Student: Here is the target, a bacterial toxin of the BrnT family: MPGQPECSNILLVKCEWDEHKSAANKAKHGFSFEDAERFDWDTAITDPDVRKDYGEDREIAIGCLDRSICVLVYTKRGGIVRIISLRKANKRERKHYEEAA
And here is the starting nanobody: QVQLVESGGGLVQPGGSLRLSCAASGFNFNAFPMNWVRQPPGKGLEWVSGISGRRGRPTYADSVEGRFTIIRDNDKKMVYLQMTSLKTEDTAVYYCAKDHLLHHAAENPERLLPSEGQGTQVTVSS
Where do they meet?

Tutor: The site has two parts. The target's strands present a hydrophobic patch of I45, I60 and I62, with T46 and acidic D47 alongside, while a helical stretch offers R92, E93, H96, E99 and A100. Numbering runs sequentially along each chain, not by an antibody scheme. Every structure and binding effect here is computed, and none is measured.

The binder's L101 lies across the strands, and its K98 forms a salt bridge with target D47. Binder A31, F32 and P33 gather around target H96, while binder H104 and E107 meet target R92. Each mutant is made from, and compared with, the best design so far, called the template.

Student: I need a binder at least as good as the template. Does the F32M mutant clear that bar?

Tutor: No, it is predicted to fall short. The binder's F32 rests against target D47 and H96, bridging strand and helix. With methionine, no reliable bound arrangement emerges, so any explanation is an inference: a flexible chain probably supports those residues less well than a flat ring.

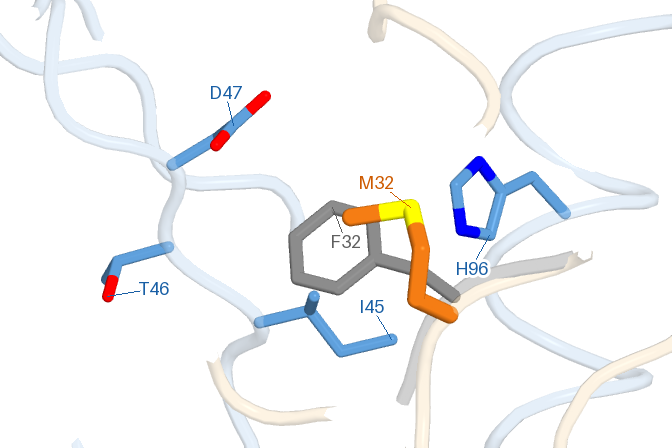
F32M is overlaid on the template's pose near target I45, D47 and H96, with the old side chain gray, the new one orange and target residues blue. Here and below, any dashes link polar atoms that lie close in one sampled model; the description keeps to bonds found in a majority of the models.

Student: True or false: the F32R mutant would outperform the template in binding the target.

Tutor: False, it is expected to underperform. Arginine could in principle pair with target D47, but the mutant has no convincing placement. Both replacements remove the ring, which suggests that aromatic packing matters here.

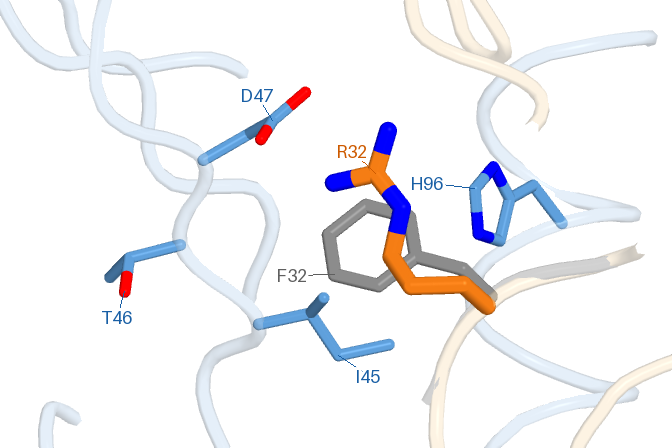
F32R is overlaid on the template's pose near target D47 and H96.

Student: What happens to binding if we go with P33A and L101P?

Tutor: Predicted binding gets weaker. The binder's P33 touches target H96, and its L101 covers target I45, T46, D47, I60 and I62. The new contacts are uncertain. Proline at 101 has less reach and constrains the backbone, but this pair cannot show which swap is responsible.

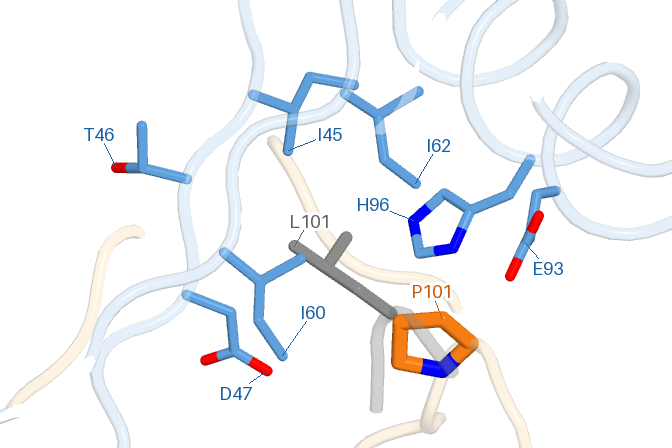
L101P is overlaid on the template's pose near target I45, I60 and I62.

Student: Is this binder improved by L101R with H104Q?

Tutor: It appears not; computed binding worsens, and the complex is poorly defined. Arginine brings a charge to the target's isoleucines, while glutamine removes the ring lying against target R92. Either could hurt.

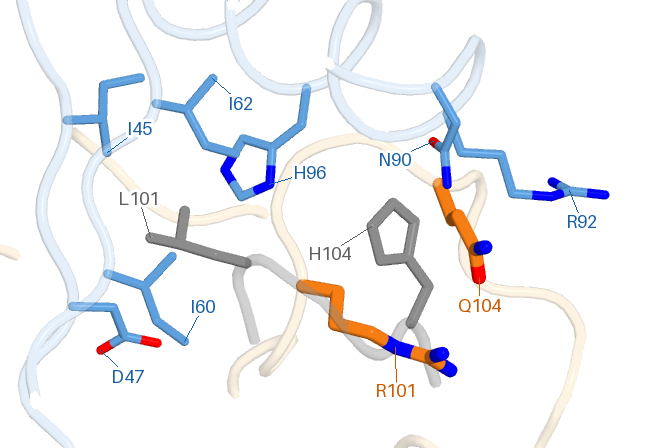
L101R and H104Q are overlaid on the template's pose near target I60, I62 and R92.

Student: Quick question: does P33A alone make the binder bind the target better?

Tutor: No, it is predicted to bind worse, with no dependable docking. Proline both touches target H96 and stiffens the binder's first loop, so alanine may lose some contact and loosen the neighboring residues too.

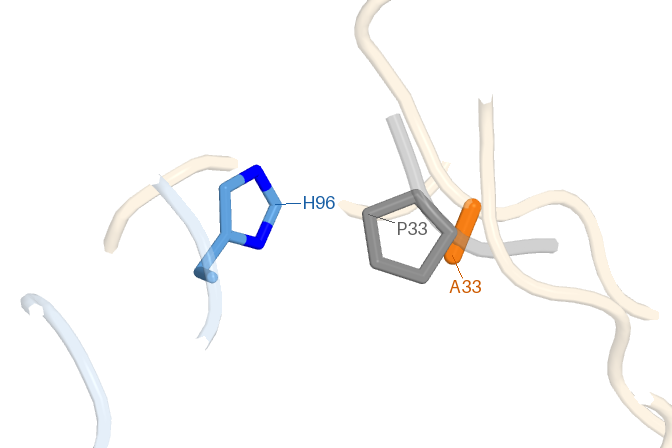
P33A is shown beside target H96.

Student: I need to at least match the template. Does L101N manage that?

Tutor: No, it falls short in the prediction, and its contacts cannot be assigned. Asparagine is about the size of leucine, but its amide is polar. The target's isoleucine side chains offer it no hydrogen bonds, which probably makes burial costly.

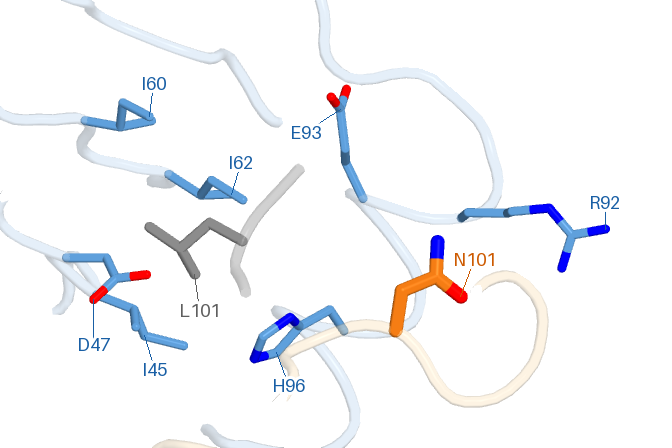
L101N is overlaid on the template's pose near target I45, I60 and I62.

Student: True or false: L101T would outperform the template.

Tutor: False, it is modelled as underperforming, without a settled position on the target. Threonine is shorter than leucine and carries a hydroxyl, so it likely covers less of the hydrophobic patch.

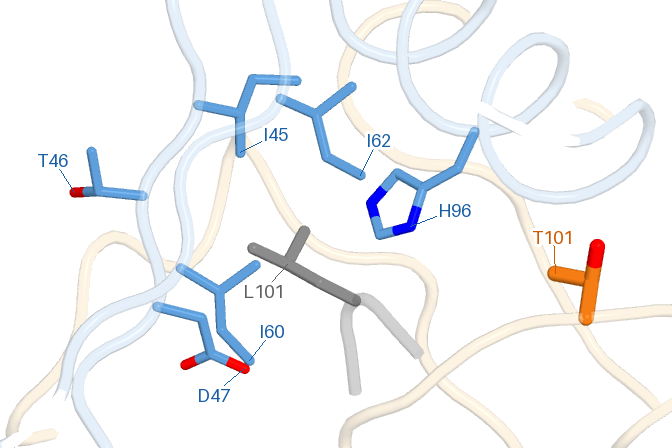
L101T is overlaid on the template's pose near target T46, I60 and I62.

Student: What happens to binding with L101D?

Tutor: It is expected to weaken, and no trustworthy complex results. Aspartate would put a negative charge where leucine touches both the target's isoleucines and its D47. Lost hydration and repulsion are both plausible costs.

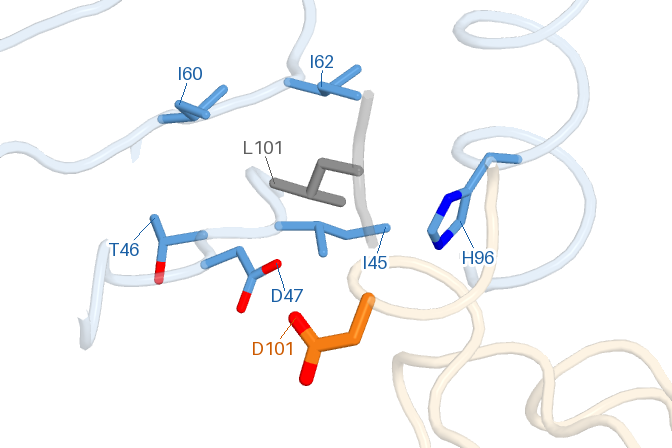
L101D is overlaid on the template's pose near target D47, I60 and I62.

Student: Is the binder improved by R111A?

Tutor: It appears not; predicted binding is about the same. Neither arginine nor alanine at binder position 111 keeps a steady contact with the target. Elsewhere, binder H103 now touches target R51, without evident benefit. The swap is not kept.

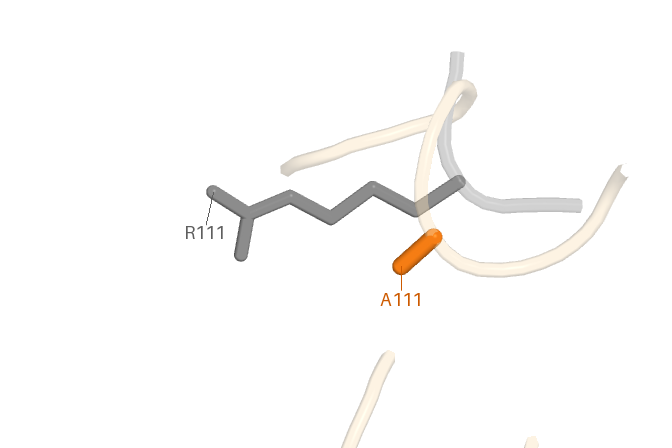
R111A is shown with no target residue close enough to draw.

Student: Quick question: does L101F make it bind better?

Tutor: No, it is computed to bind worse, and its placement is uncertain. Phenylalanine is hydrophobic like leucine, so that property alone seems insufficient. Its broad, rigid ring may fit poorly against target I45, I60 and I62.

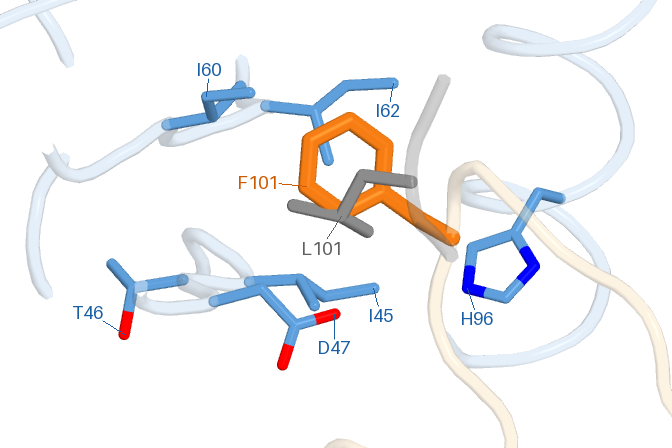
L101F is shown among target I45, I60 and I62.

Student: The template is still my bar. Does P33A with L101F clear it?

Tutor: No, the pair is predicted to fall short, as each swap does alone. No clear bound structure emerges, and nothing suggests that trimming the proline beside target H96 makes room for the larger ring. The starting design remains the template.

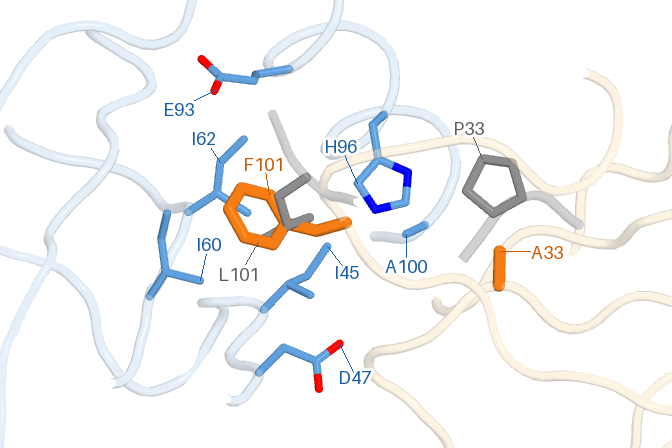
L101F and P33A are shown with target I60, I62 and H96.

Student: True or false: N30T with L101I would outperform the template.

Tutor: True, it is predicted to outperform it by a wide margin, and becomes the template. The binder's I101 keeps leucine's contacts with target T46, D47, I60 and I62, and trades I45 for A61. Isoleucine branches closer to the backbone, which may suit these strands better. Binder T30 only grazes target A100, where N30 has no steady contact.

Elsewhere, binder A31 gains target I45, binder R55 forms a backbone-to-backbone hydrogen bond with target E99, and binder R57 settles against E99 too. Binder L102 loses target E93. This mutant alone cannot divide the credit between the swaps.

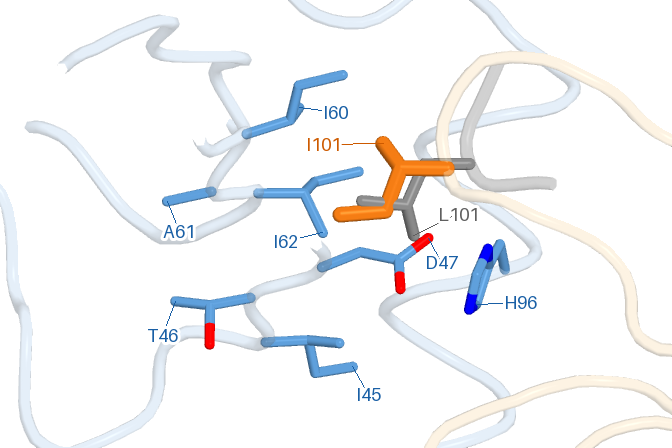
L101I is shown among target I45, I60, A61 and I62.

Student: What happens to binding if we go back with I101L, keeping T30?

Tutor: Modelled binding gets weaker. Leucine regains target I45, touches H96 and makes a backbone hydrogen bond to D47, but loses A61. Binder L102 also recovers target E93. However, binder S52 and R55 lose contacts with target E99, and binder R54 stops leaning on target A100. This isolates a benefit from isoleucine, perhaps because it seats the whole binder better against the helix. I101 stays.

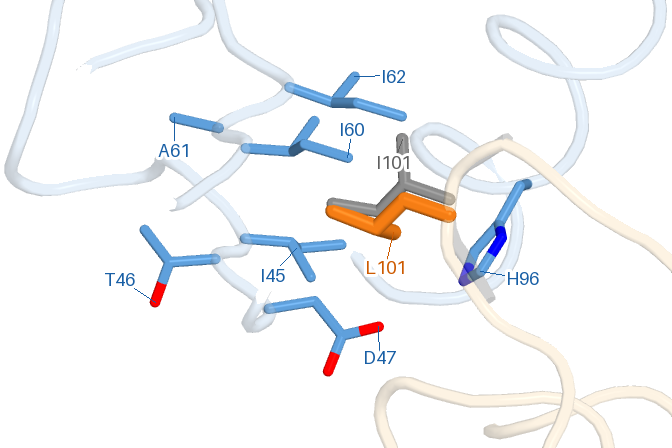
I101L is shown among target I45, D47, A61 and H96.

Student: Is the binder improved by I101R?

Tutor: It appears not; predicted binding worsens sharply, leaving no credible docking. Isoleucine fits against target I60, A61 and I62, and a long, charged side chain probably suits neither their shape nor their chemistry, even with target D47 nearby.

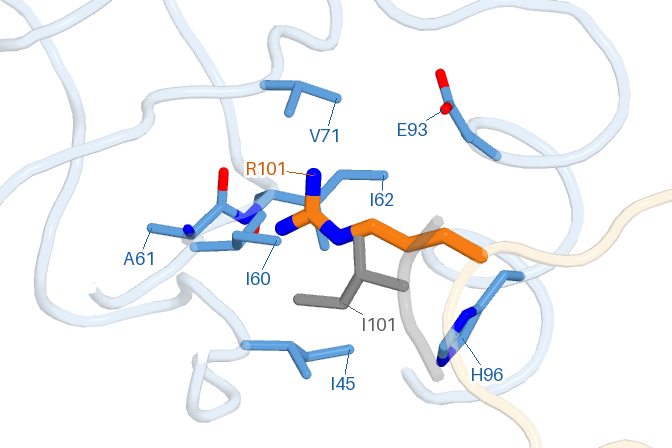
I101R is overlaid on the template's pose near target I60, A61 and I62.

Student: Quick question: do A31K and E107R together make it bind better?

Tutor: No, it is expected to bind far worse, and the new contacts are unresolved. In the template, binder A31 touches target I45 and hydrogen-bonds through its backbone to H96, while binder E107 forms a salt bridge with target R92. Arginine would turn that attraction into repulsion. Lysine at 31 may also hurt, but the effects are not separated.

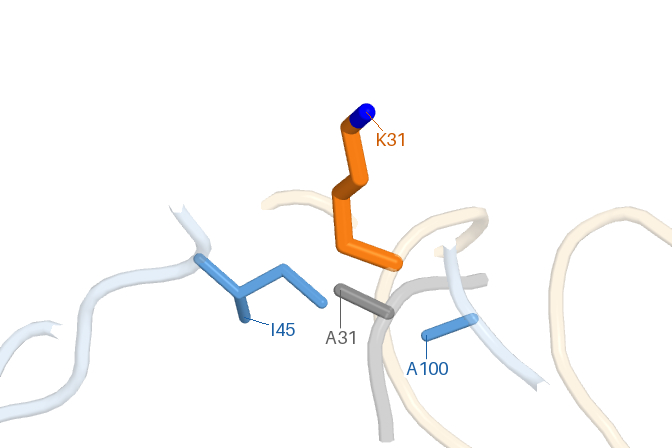
A31K is shown with target I45 and A100.

Student: I need something no worse than the template. Does H104E qualify?

Tutor: No, it is predicted to fall far short. Binder H104 lies against target R92, so glutamate might seem a natural partner, yet the mutant finds no reliable fit. Perhaps that arginine needs a ring to rest on, with binder E107 already supplying the opposite charge.

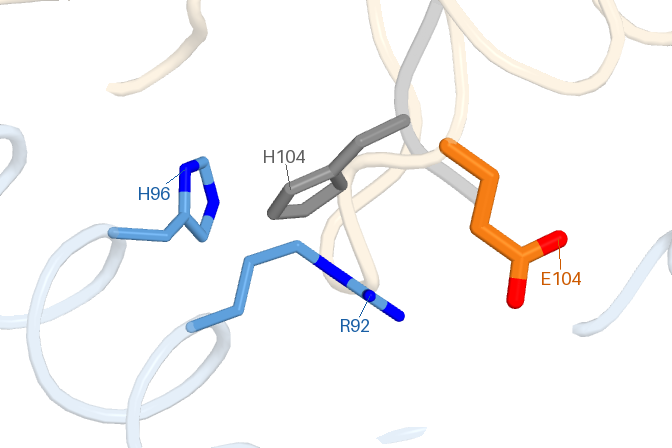
H104E is shown with target R92 and H96.

Student: True or false: A31E would outperform the template.

Tutor: True, it is computed to outperform it, and the swap is carried forward. Like alanine, binder E31 touches target I45 and makes a backbone hydrogen bond to target H96. The position evidently has room for a longer side chain, but the unchanged contacts do not explain the gain.

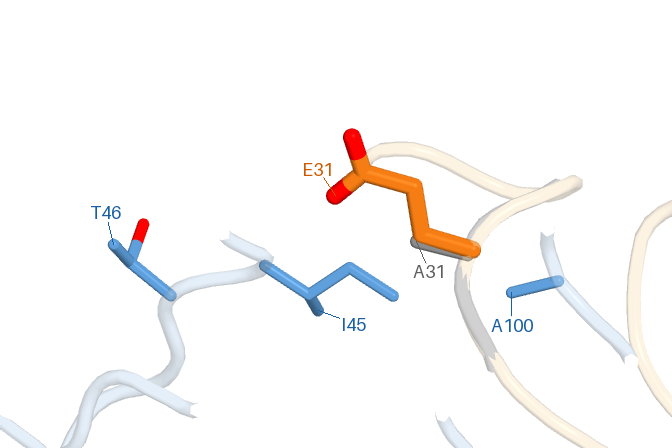
A31E is shown with target I45, T46 and A100.

Student: What happens to binding if we go with T30V?

Tutor: Predicted binding improves, making this the template. Valine replaces threonine's hydroxyl with a methyl group, and both residues only brush target A100. Binder R54 gains a contact with target A101, so the benefit may be indirect, through a small shift in the loops.

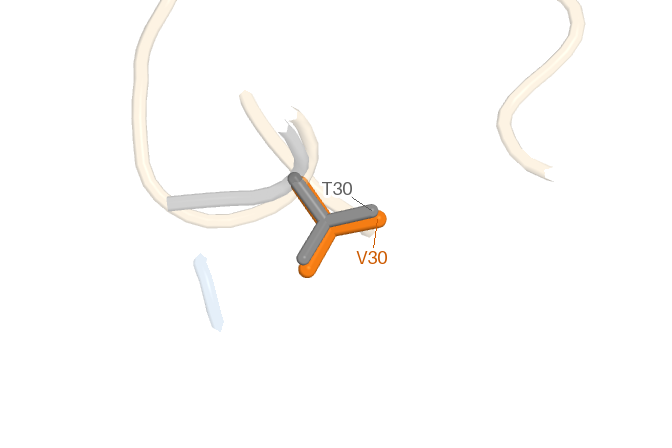
T30V is shown with no target residue close enough to draw.

Student: Is this binder improved by P33I with G53A?

Tutor: It appears not; modelled binding is far worse, with no well-defined complex. Binder P33 rests on target H96, and binder G53 just skims target E99. Isoleucine removes proline's backbone constraint, while alanine adds a methyl where space may be tight. Either could be responsible, and neither is kept.

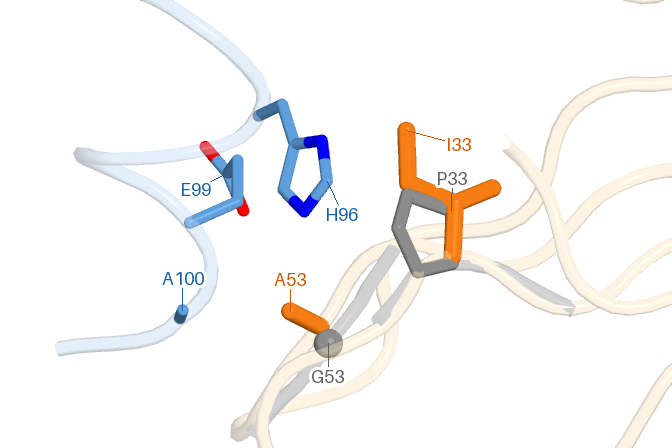
P33I and G53A are overlaid on the template's pose near target H96, E99 and A100.

Student: Which design comes out best overall?

Tutor: The one carrying N30V, A31E and L101I relative to the start. It is predicted to bind far better than the starting nanobody, and its interface is modelled with confidence. Its sequence is: QVQLVESGGGLVQPGGSLRLSCAASGFNFVEFPMNWVRQPPGKGLEWVSGISGRRGRPTYADSVEGRFTIIRDNDKKMVYLQMTSLKTEDTAVYYCAKDHILHHAAENPERLLPSEGQGTQVTVSS

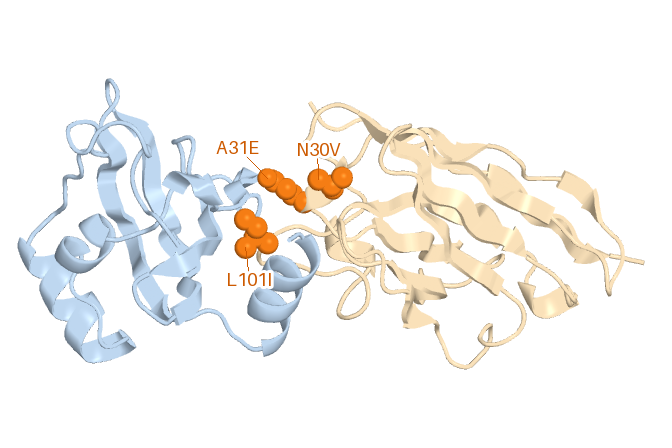
The final complex shows the target in pale blue, the binder in pale orange and the side chains that differ from the start as orange spheres.

Student: So what does this target want from a binder?

Tutor: The predictions favor a branched aliphatic side chain at binder position 101, isoleucine ahead of leucine, against target I45, I60, A61 and I62. They favor keeping the binder's aromatic F32 and rigid P33 around target H96, and its H104 ring and acidic E107 against target R92, though E107 is never changed alone. Binder V30 and E31 help, for less clear reasons.

Polar contacts complete the modelled interface, although no swap tests them: binder K98 and H100 engage target D47, while binder S52, R54, R55 and R57 hold the end of the helix around target E99.

The predictions argue against polar or charged residues or phenylalanine at binder position 101, against giving up the rings at 32 and 33, and against replacing a packing residue at 32, 101 or 104 with a charge merely because the target has an opposite charge nearby.